Reading an antibody interface one mutant at a time

The starting design is an antibody Fv, with heavy and light variable domains, that sits against helices and strands of an antibiotic biosynthesis monooxygenase from Pseudomonadota. All structures and binding effects here are computed, and none is measured.

Target sequence: MAIKFIVAVITAESGHADVVQKTLEAAVPVVRQEPGCLQYELHHDQSKPGRFVMVEQWQDAEALKLHSEAPAFRQLSGVLNGRASLDILDLAKIV

Starting design: VH: EVQLQQSGGELAKPGASVKMSCKSSGYSFQFPMMHWAKQAAGAGLEWIGYIANVYLVLAYNAAFKGKATLAADKSSSTAYMAAAALTSEDSAVYYCARQDGDAMEYWGQGTTLTVSS VL: DVLMTQAPLTLPVSLGDQASISCRSSQALVDSNGDTLLEWYLQKPGQSPALLIYKVSNRFSGVPDRFSGSGSGTDFTLKISRVEAEDLGVYYCFQNLQSPKTFGGGTKLEIK

The two are predicted to dock like this:
Amino acid sequence: MAIKFIVAVITAESGHADVVQKTLEAAVPVVRQEPGCLQYELHHDQSKPGRFVMVEQWQDAEALKLHSEAPAFRQLSGVLNGRASLDILDLAKIV
Amino acid sequence: EVQLQQSGGELAKPGASVKMSCKSSGYSFQFPMMHWAKQAAGAGLEWIGYIANVYLVLAYNAAFKGKATLAADKSSSTAYMAAAALTSEDSAVYYCARQDGDAMEYWGQGTTLTVSS
Amino acid sequence: DVLMTQAPLTLPVSLGDQASISCRSSQALVDSNGDTLLEWYLQKPGQSPALLIYKVSNRFSGVPDRFSGSGSGTDFTLKISRVEAEDLGVYYCFQNLQSPKTFGGGTKLEIK
């Protein structure tokens, strides 16, 4: 019932920005087809090379669970592990 | 290199609760799924559930719903499993196992729980 | 739940023998990418389980090439081409597709 609002900040380690970006780009169309994905939009921080932001909305906690088990997320995690750091903001909408 | 250090063995009375820990070392804790499994003496492995650390998503085997509770503390890189309303059937070795990608690549040394009569 | 059935339950061997362990799932284990999420683990005496094989046939880092996995559909096999003493223990197959994730019952590889 409750929409999950997520902001993921992905910071590539030195020398890995290109592979991180390409991997995130490849995931976007696949993740958008997953059940309950309402928003999945990739951004680049214009002031910090190699920092990316994924803005996400998921229909409910079950949709997010399915995403965490999905091939797209496993593949993304495998490539990014050791090449990027990740900060997840789990948000409650105020207005 | 990733290593998982589990908390020490527990001796508990029937009806009590226990909380065991699994501290992950190495690189990022943020990507792995942390699985838990039970192995009673002389028995095979039984999957309890996982916590997906990135989104703190939980999944449980129905056999352990209400028995086991999974949690994680990102700041200490530690996963936890609590078990409630203990009986002798809960006596077992409990393992944590970390999945960074396709499989459970790293396993803790196990925590032995003994529930007395 | 996906039932995982292993055979044999106990496999006595001599060192240097070939060993073959069977795992059958109650349903296919194929994900949306077409990958089959079948894994093999070895638990040596007194030790924690350790990953050997993932996605049916991929050896995990550091696993000797005498271990090979194969299979499709619902039928899977782990082979050890020449058994060494360090290979003794209990082998578990595991399906990682569907919650609850499930282990096979185990196959104990032991000396004759």

Numbering is sequential along each chain. Binder residues are marked heavy or light, and all others belong to the target. In the first heavy loop, heavy Gln30 and Phe31 meet Leu86. In the second, heavy Val54 and Tyr55 lie against Phe73, and heavy Tyr50 reaches Glu69. Light Asp31 pairs with Arg74.

This design is the initial baseline. A mutant predicted to be better replaces the baseline, and any other is dropped.

1. Is the light D31N mutant predicted to be the better binder? No, far worse. Light Asp31 rests on Pro71 and forms a salt bridge with Arg74, whereas the mutant cannot be placed reliably on the target. Asparagine keeps the size but removes the charge, so the charge probably matters.

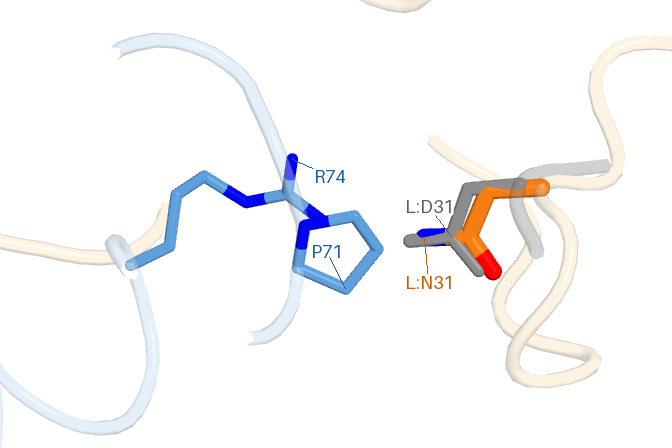
Light D31N is overlaid on the earlier pose near Pro71 and Arg74, with the old side chain gray, the new one orange and target residues blue. Throughout, dashed lines are the polar contacts of just the one model drawn; the text follows the consensus of the predictions, so the two can differ.

2. Is heavy Y50F an improvement or a regression in predicted binding? A large regression. Heavy Tyr50 touches Glu69 and hydrogen-bonds to it. Phenylalanine lacks the hydroxyl for that bond, a plausible cause, though the mutant yields no dependable pose to inspect.

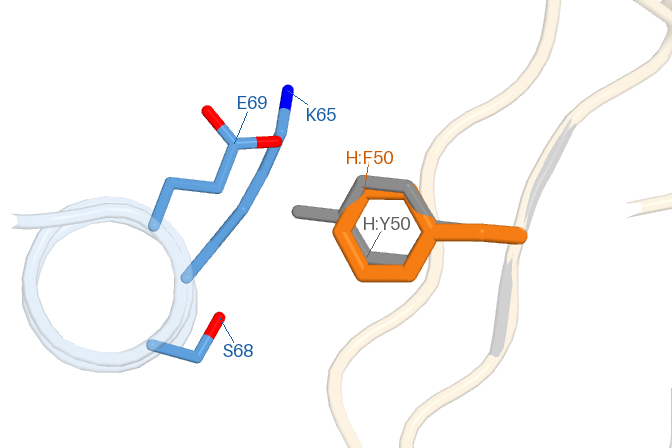
Heavy Y50F is overlaid on the earlier pose near Lys65, Ser68 and Glu69.

3. Would heavy V54S change how the binder is predicted to hold the target? Yes, it binds more strongly in the model and becomes the baseline. Valine lies against Phe73, Leu86 and Ile88, while serine makes no lasting contact. Heavy Asp100 also trades a hydrogen bond to Asn81 for a backbone one to Ser77. These contacts do not readily explain the gain.

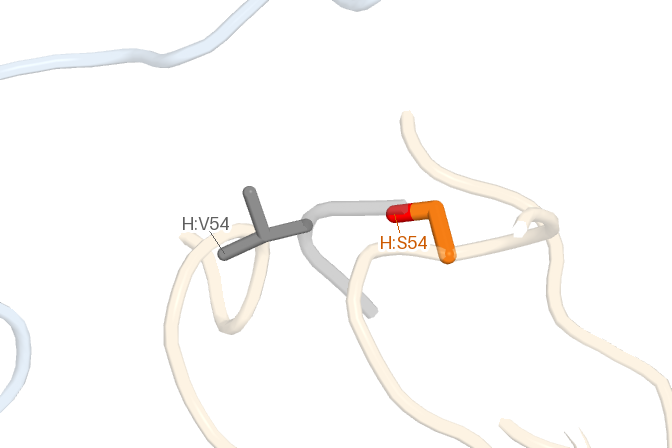
Heavy V54S is shown with the old binder overlaid on the new pose and no target residue close enough to draw.

4. If only predicted gains are worth keeping, does heavy S54F qualify? It does; predicted binding rises, and it is the new baseline. Phenylalanine reaches Phe73, Leu86 and Ile88, which serine leaves untouched, although a few contacts elsewhere lapse. A large ring seems to suit this hydrophobic patch. Greasiness alone cannot be the explanation, since serine outperforms valine.

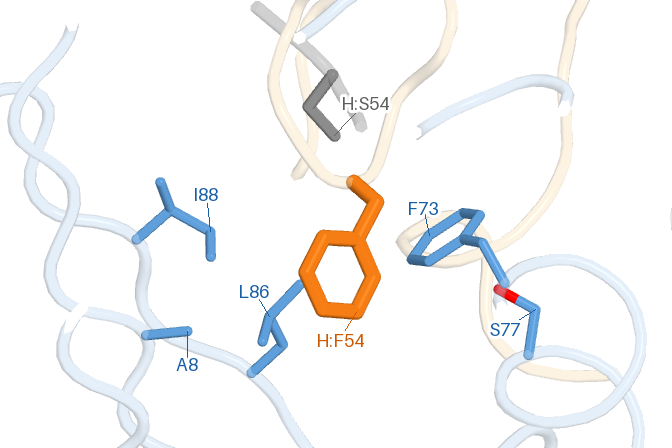
Heavy S54F is shown near Ala8, Phe73, Ser77, Leu86 and Ile88, with the old binder overlaid on the new pose.

5. Is heavy Q30K predicted to make a better binder? No, a worse one. Glutamine lies against Leu86 and hydrogen-bonds to its backbone, while lysine only grazes that residue. A neutral amide appears better suited to this strand than a long, charged side chain.

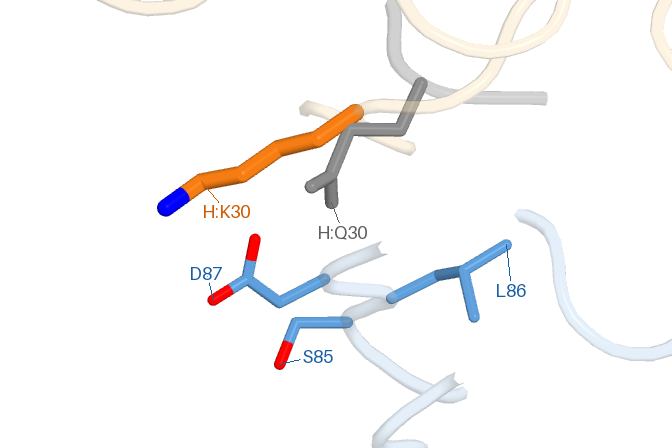
Heavy Q30K is shown near Ser85, Leu86 and Asp87.

6. Does heavy M33W move predicted binding forward or back? Back. Methionine only brushes Ser68 and Glu69. Tryptophan hydrogen-bonds to the Ser68 backbone and presses against Ser68, Phe73, Arg74 and Ser77. Yet heavy Tyr55 loses its contacts with Ile6 and Glu56, including the hydrogen bond to Glu56. The added bulk may unseat a more valuable neighbor.

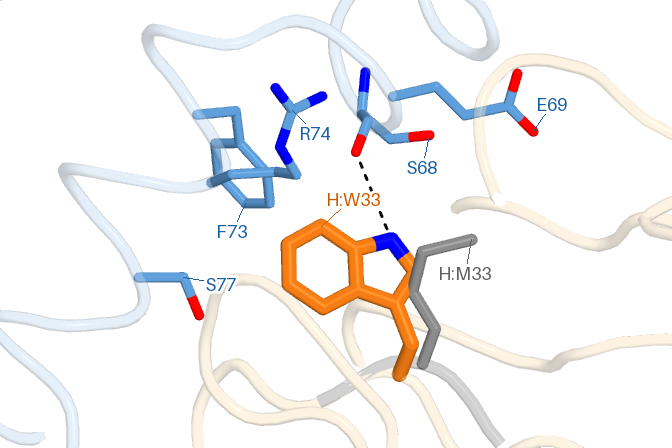
Heavy M33W is shown near Ser68, Glu69, Phe73, Arg74 and Ser77.

7. Would heavy N53L make any difference to predicted binding? Yes, it strengthens it, and the mutation joins the baseline. Neither side chain holds a steady contact with the target, but heavy Phe31 gains one with Leu86. The effect may be indirect, perhaps through loop shape.

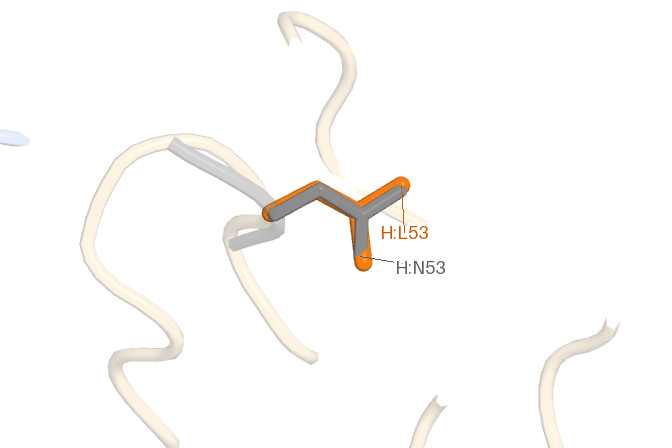
Heavy N53L is shown with no target residue close enough to draw.

8. On this newer baseline, does heavy Y50F earn a place? It does not; predicted binding falls sharply. This time there is a pose to read: the ring still touches Glu69, but the hydrogen bond is gone. New contacts elsewhere, with Ala8, Asn81 and Ala84, do not compensate, which points to the hydroxyl as the important part.

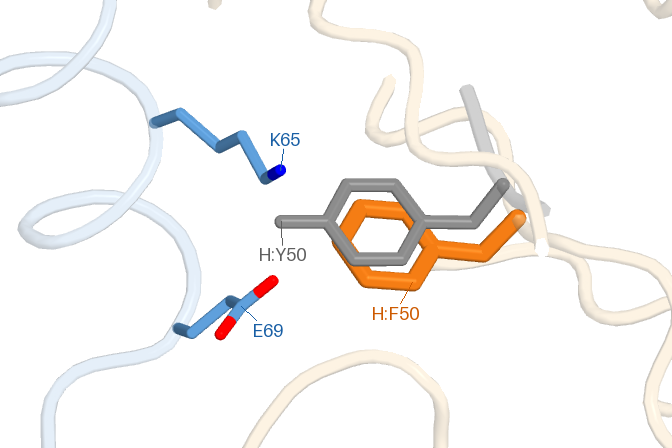
Heavy Y50F is shown near Lys65 and Glu69.

9. Is the heavy F31T mutant predicted to bind better? No, much worse. Phenylalanine spreads across Ser77, Leu80, Asn81 and Leu86, whereas threonine offers just a hydrogen bond to Asn81. That bond is apparently a poor exchange for broad nonpolar packing.

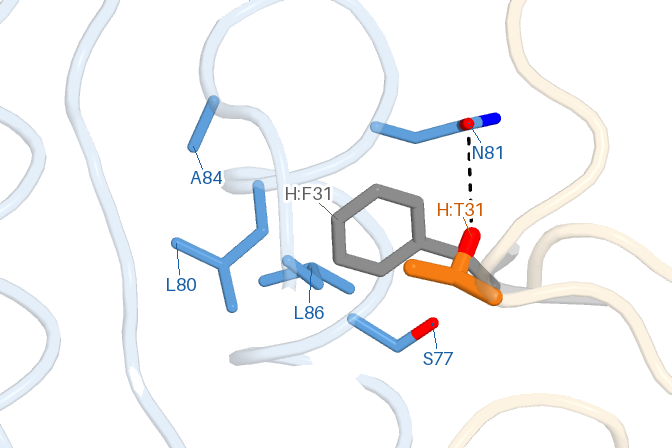
Heavy F31T is shown near Ser77, Leu80, Asn81, Ala84 and Leu86.

10. Are heavy A52S, Y55Q and A59R together a predicted improvement or a regression? A large regression, with a shifted pose. Heavy Tyr55 nestles among Ile6, Glu56, Leu64, His67 and Phe73, hydrogen-bonding to Glu56 and His67, and glutamine keeps none of this. Heavy Ser52 loses alanine's faint touch on Ser68. Heavy Arg59 gains salt bridges to Glu62 and Glu69, but light Ser99 and Lys101 let go of Glu69. Losing the tyrosine is a likely cause, though the mutations cannot be separated.

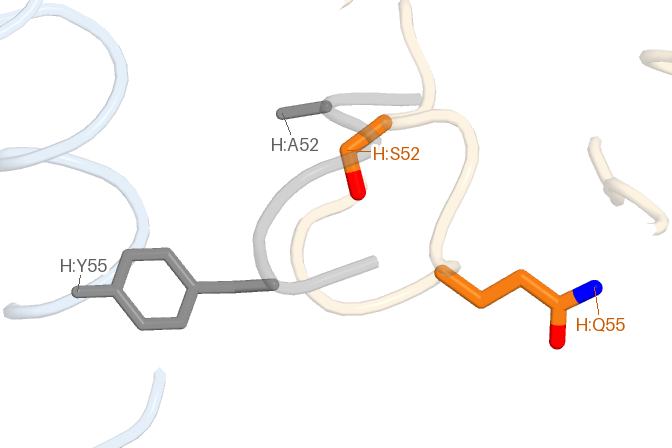
Heavy Y55Q and A52S are shown with the old binder overlaid on the new pose and no target residue close enough to draw.

11. Would heavy F54V alter the predicted binding? Yes, it weakens it. Valine touches the same Phe73, Leu86 and Ile88 as phenylalanine, so the partners alone do not explain the drop. The flat ring may simply fit them better than a short, branched side chain.

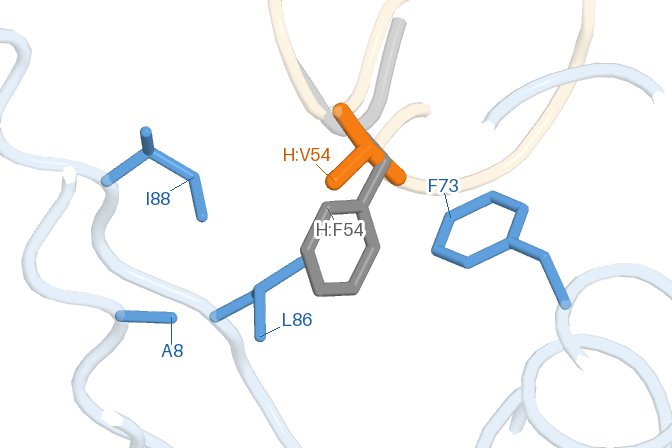
Heavy F54V is shown near Ala8, Phe73, Leu86 and Ile88.

12. Does combining heavy F31W, heavy Y50N and light N33D make the cut? It does not; predicted binding drops steeply. Heavy Trp31 keeps Ser77, Leu80 and Asn81 but misses Leu86, and light Asp33 touches Pro71 as asparagine does. Heavy Asn50 hydrogen-bonds to Lys65 instead of Glu69, which also loses its bond to light Ser99. The weaker hold on Glu69 echoes heavy Y50F, but no single mutation can be blamed.

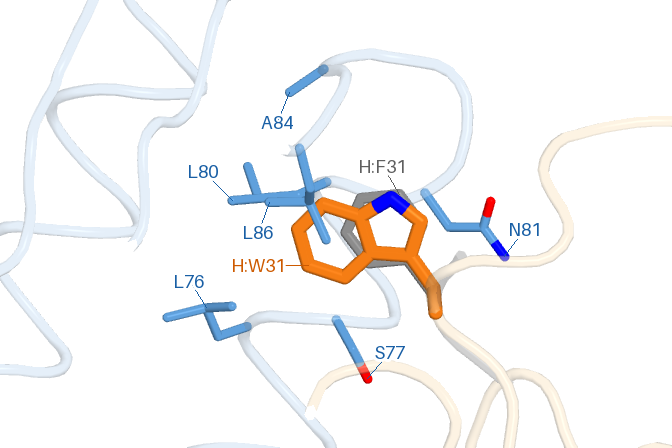
Heavy F31W is shown near Leu76, Ser77, Leu80, Asn81, Ala84 and Leu86.

13. Is the mutant with heavy S28D, heavy A52G and light D31I predicted to be the better binder? No, far worse, and its placement is too uncertain to read. In the baseline, heavy Ser28 and Ala52 merely skim Asn81 and Ser68, while light Asp31 pairs with Arg74. Isoleucine cannot form that salt bridge, consistent with light D31N, although the heavy mutations may contribute.

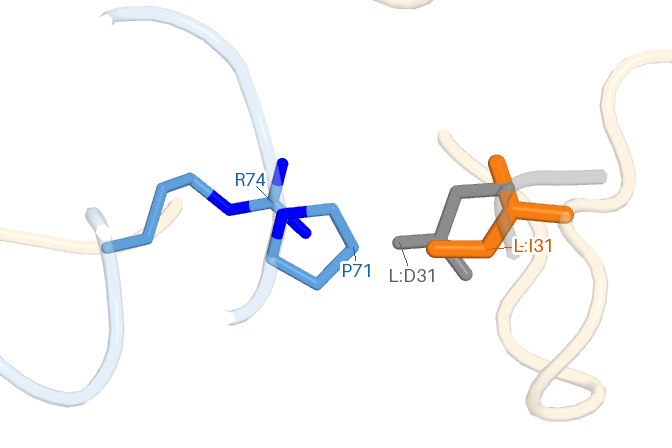
Light D31I is overlaid on the earlier pose near Pro71 and Arg74.

14. Do heavy Y27L, heavy A52N and light L29I improve or worsen predicted binding? They improve it, and all enter the baseline. Heavy Asn52 settles against Ser68, which alanine hardly reaches. Heavy Leu27 has less contact with Asn81 than tyrosine does, and light position 29 has no steady contact either way. Heavy Phe54 gains Ala8, while heavy Phe31 loses Leu86. A snugger second heavy loop could explain the gain, but the credit belongs to the set.

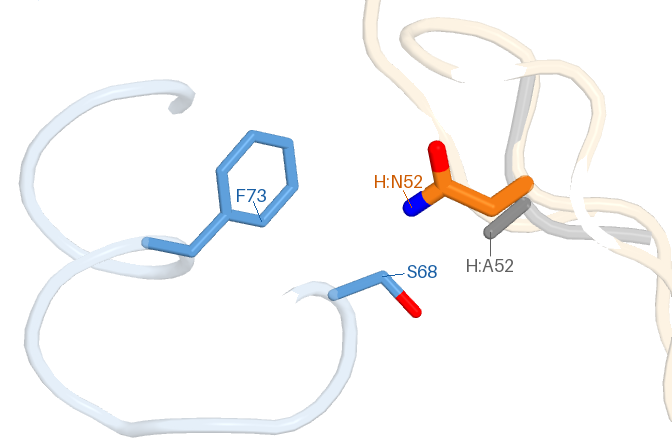
Heavy A52N is shown near Ser68 and Phe73.

15. Would heavy Q30F leave the binder holding the target any differently? Yes, more weakly, by prediction. The ring touches Leu80, Asn81 and Leu86 but cannot make glutamine's hydrogen bond to the Leu86 backbone. Lysine also loses that bond, suggesting it is worth more than extra packing here.

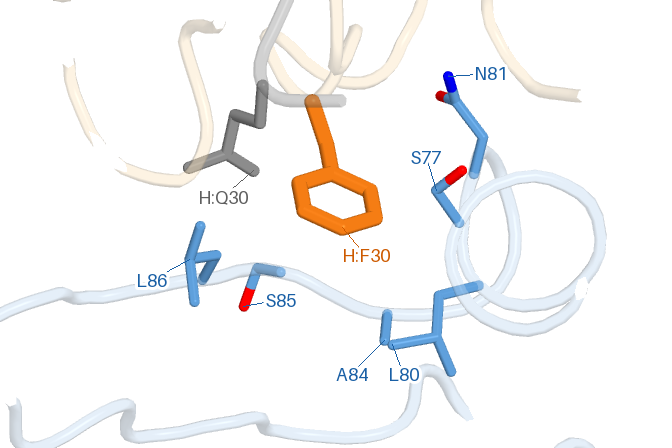
Heavy Q30F is shown near Ser77, Leu80, Asn81, Ala84, Ser85 and Leu86.

16. On the present baseline, does heavy F54V qualify as a gain? It does not; predicted binding goes down. Valine keeps Phe73, Leu86 and Ile88 but falls short of Ala8, and heavy Phe31 regaining Leu86 does not make up for the change. Again the ring appears to fill the patch better.

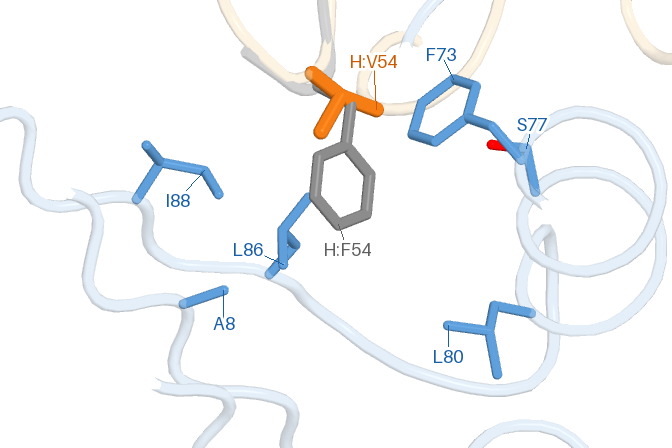
Heavy F54V is shown near Ala8, Phe73, Ser77, Leu80, Leu86 and Ile88.

The best design is the baseline set by mutant 14, carrying heavy Y27L, A52N, N53L and V54F and light L29I. It is predicted to bind far better than the start, with a confidently modelled interface.

Final design: VH: EVQLQQSGGELAKPGASVKMSCKSSGLSFQFPMMHWAKQAAGAGLEWIGYINLFYLVLAYNAAFKGKATLAADKSSSTAYMAAAALTSEDSAVYYCARQDGDAMEYWGQGTTLTVSS VL: DVLMTQAPLTLPVSLGDQASISCRSSQAIVDSNGDTLLEWYLQKPGQSPALLIYKVSNRFSGVPDRFSGSGSGTDFTLKISRVEAEDLGVYYCFQNLQSPKTFGGGTKLEIK

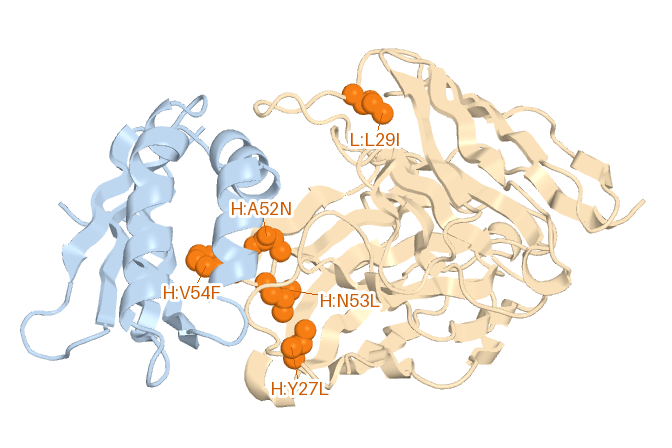
The final complex shows the target in pale blue, the binder in pale orange and side chains that differ from the start as orange spheres.

What does this target want from a binder? The predictions favor aromatic rings on its hydrophobic surfaces: heavy Phe54 over Ala8, Phe73, Leu86 and Ile88, and heavy Phe31 against Ser77, Leu80 and Asn81. Heavy Tyr55 combines packing with hydrogen bonds to Glu56 and His67, though it is never changed alone. They also favor well-matched polar groups: the heavy Tyr50 hydroxyl for Glu69, the heavy Gln30 amide for the Leu86 backbone, and the negative charge of light Asp31 for Arg74. Leucine is preferred to asparagine at heavy 53, despite making no steady contact. The predictions disfavor removing those polar partners, shrinking the rings, or placing tryptophan at heavy 33, where new contacts come at the expense of existing ones.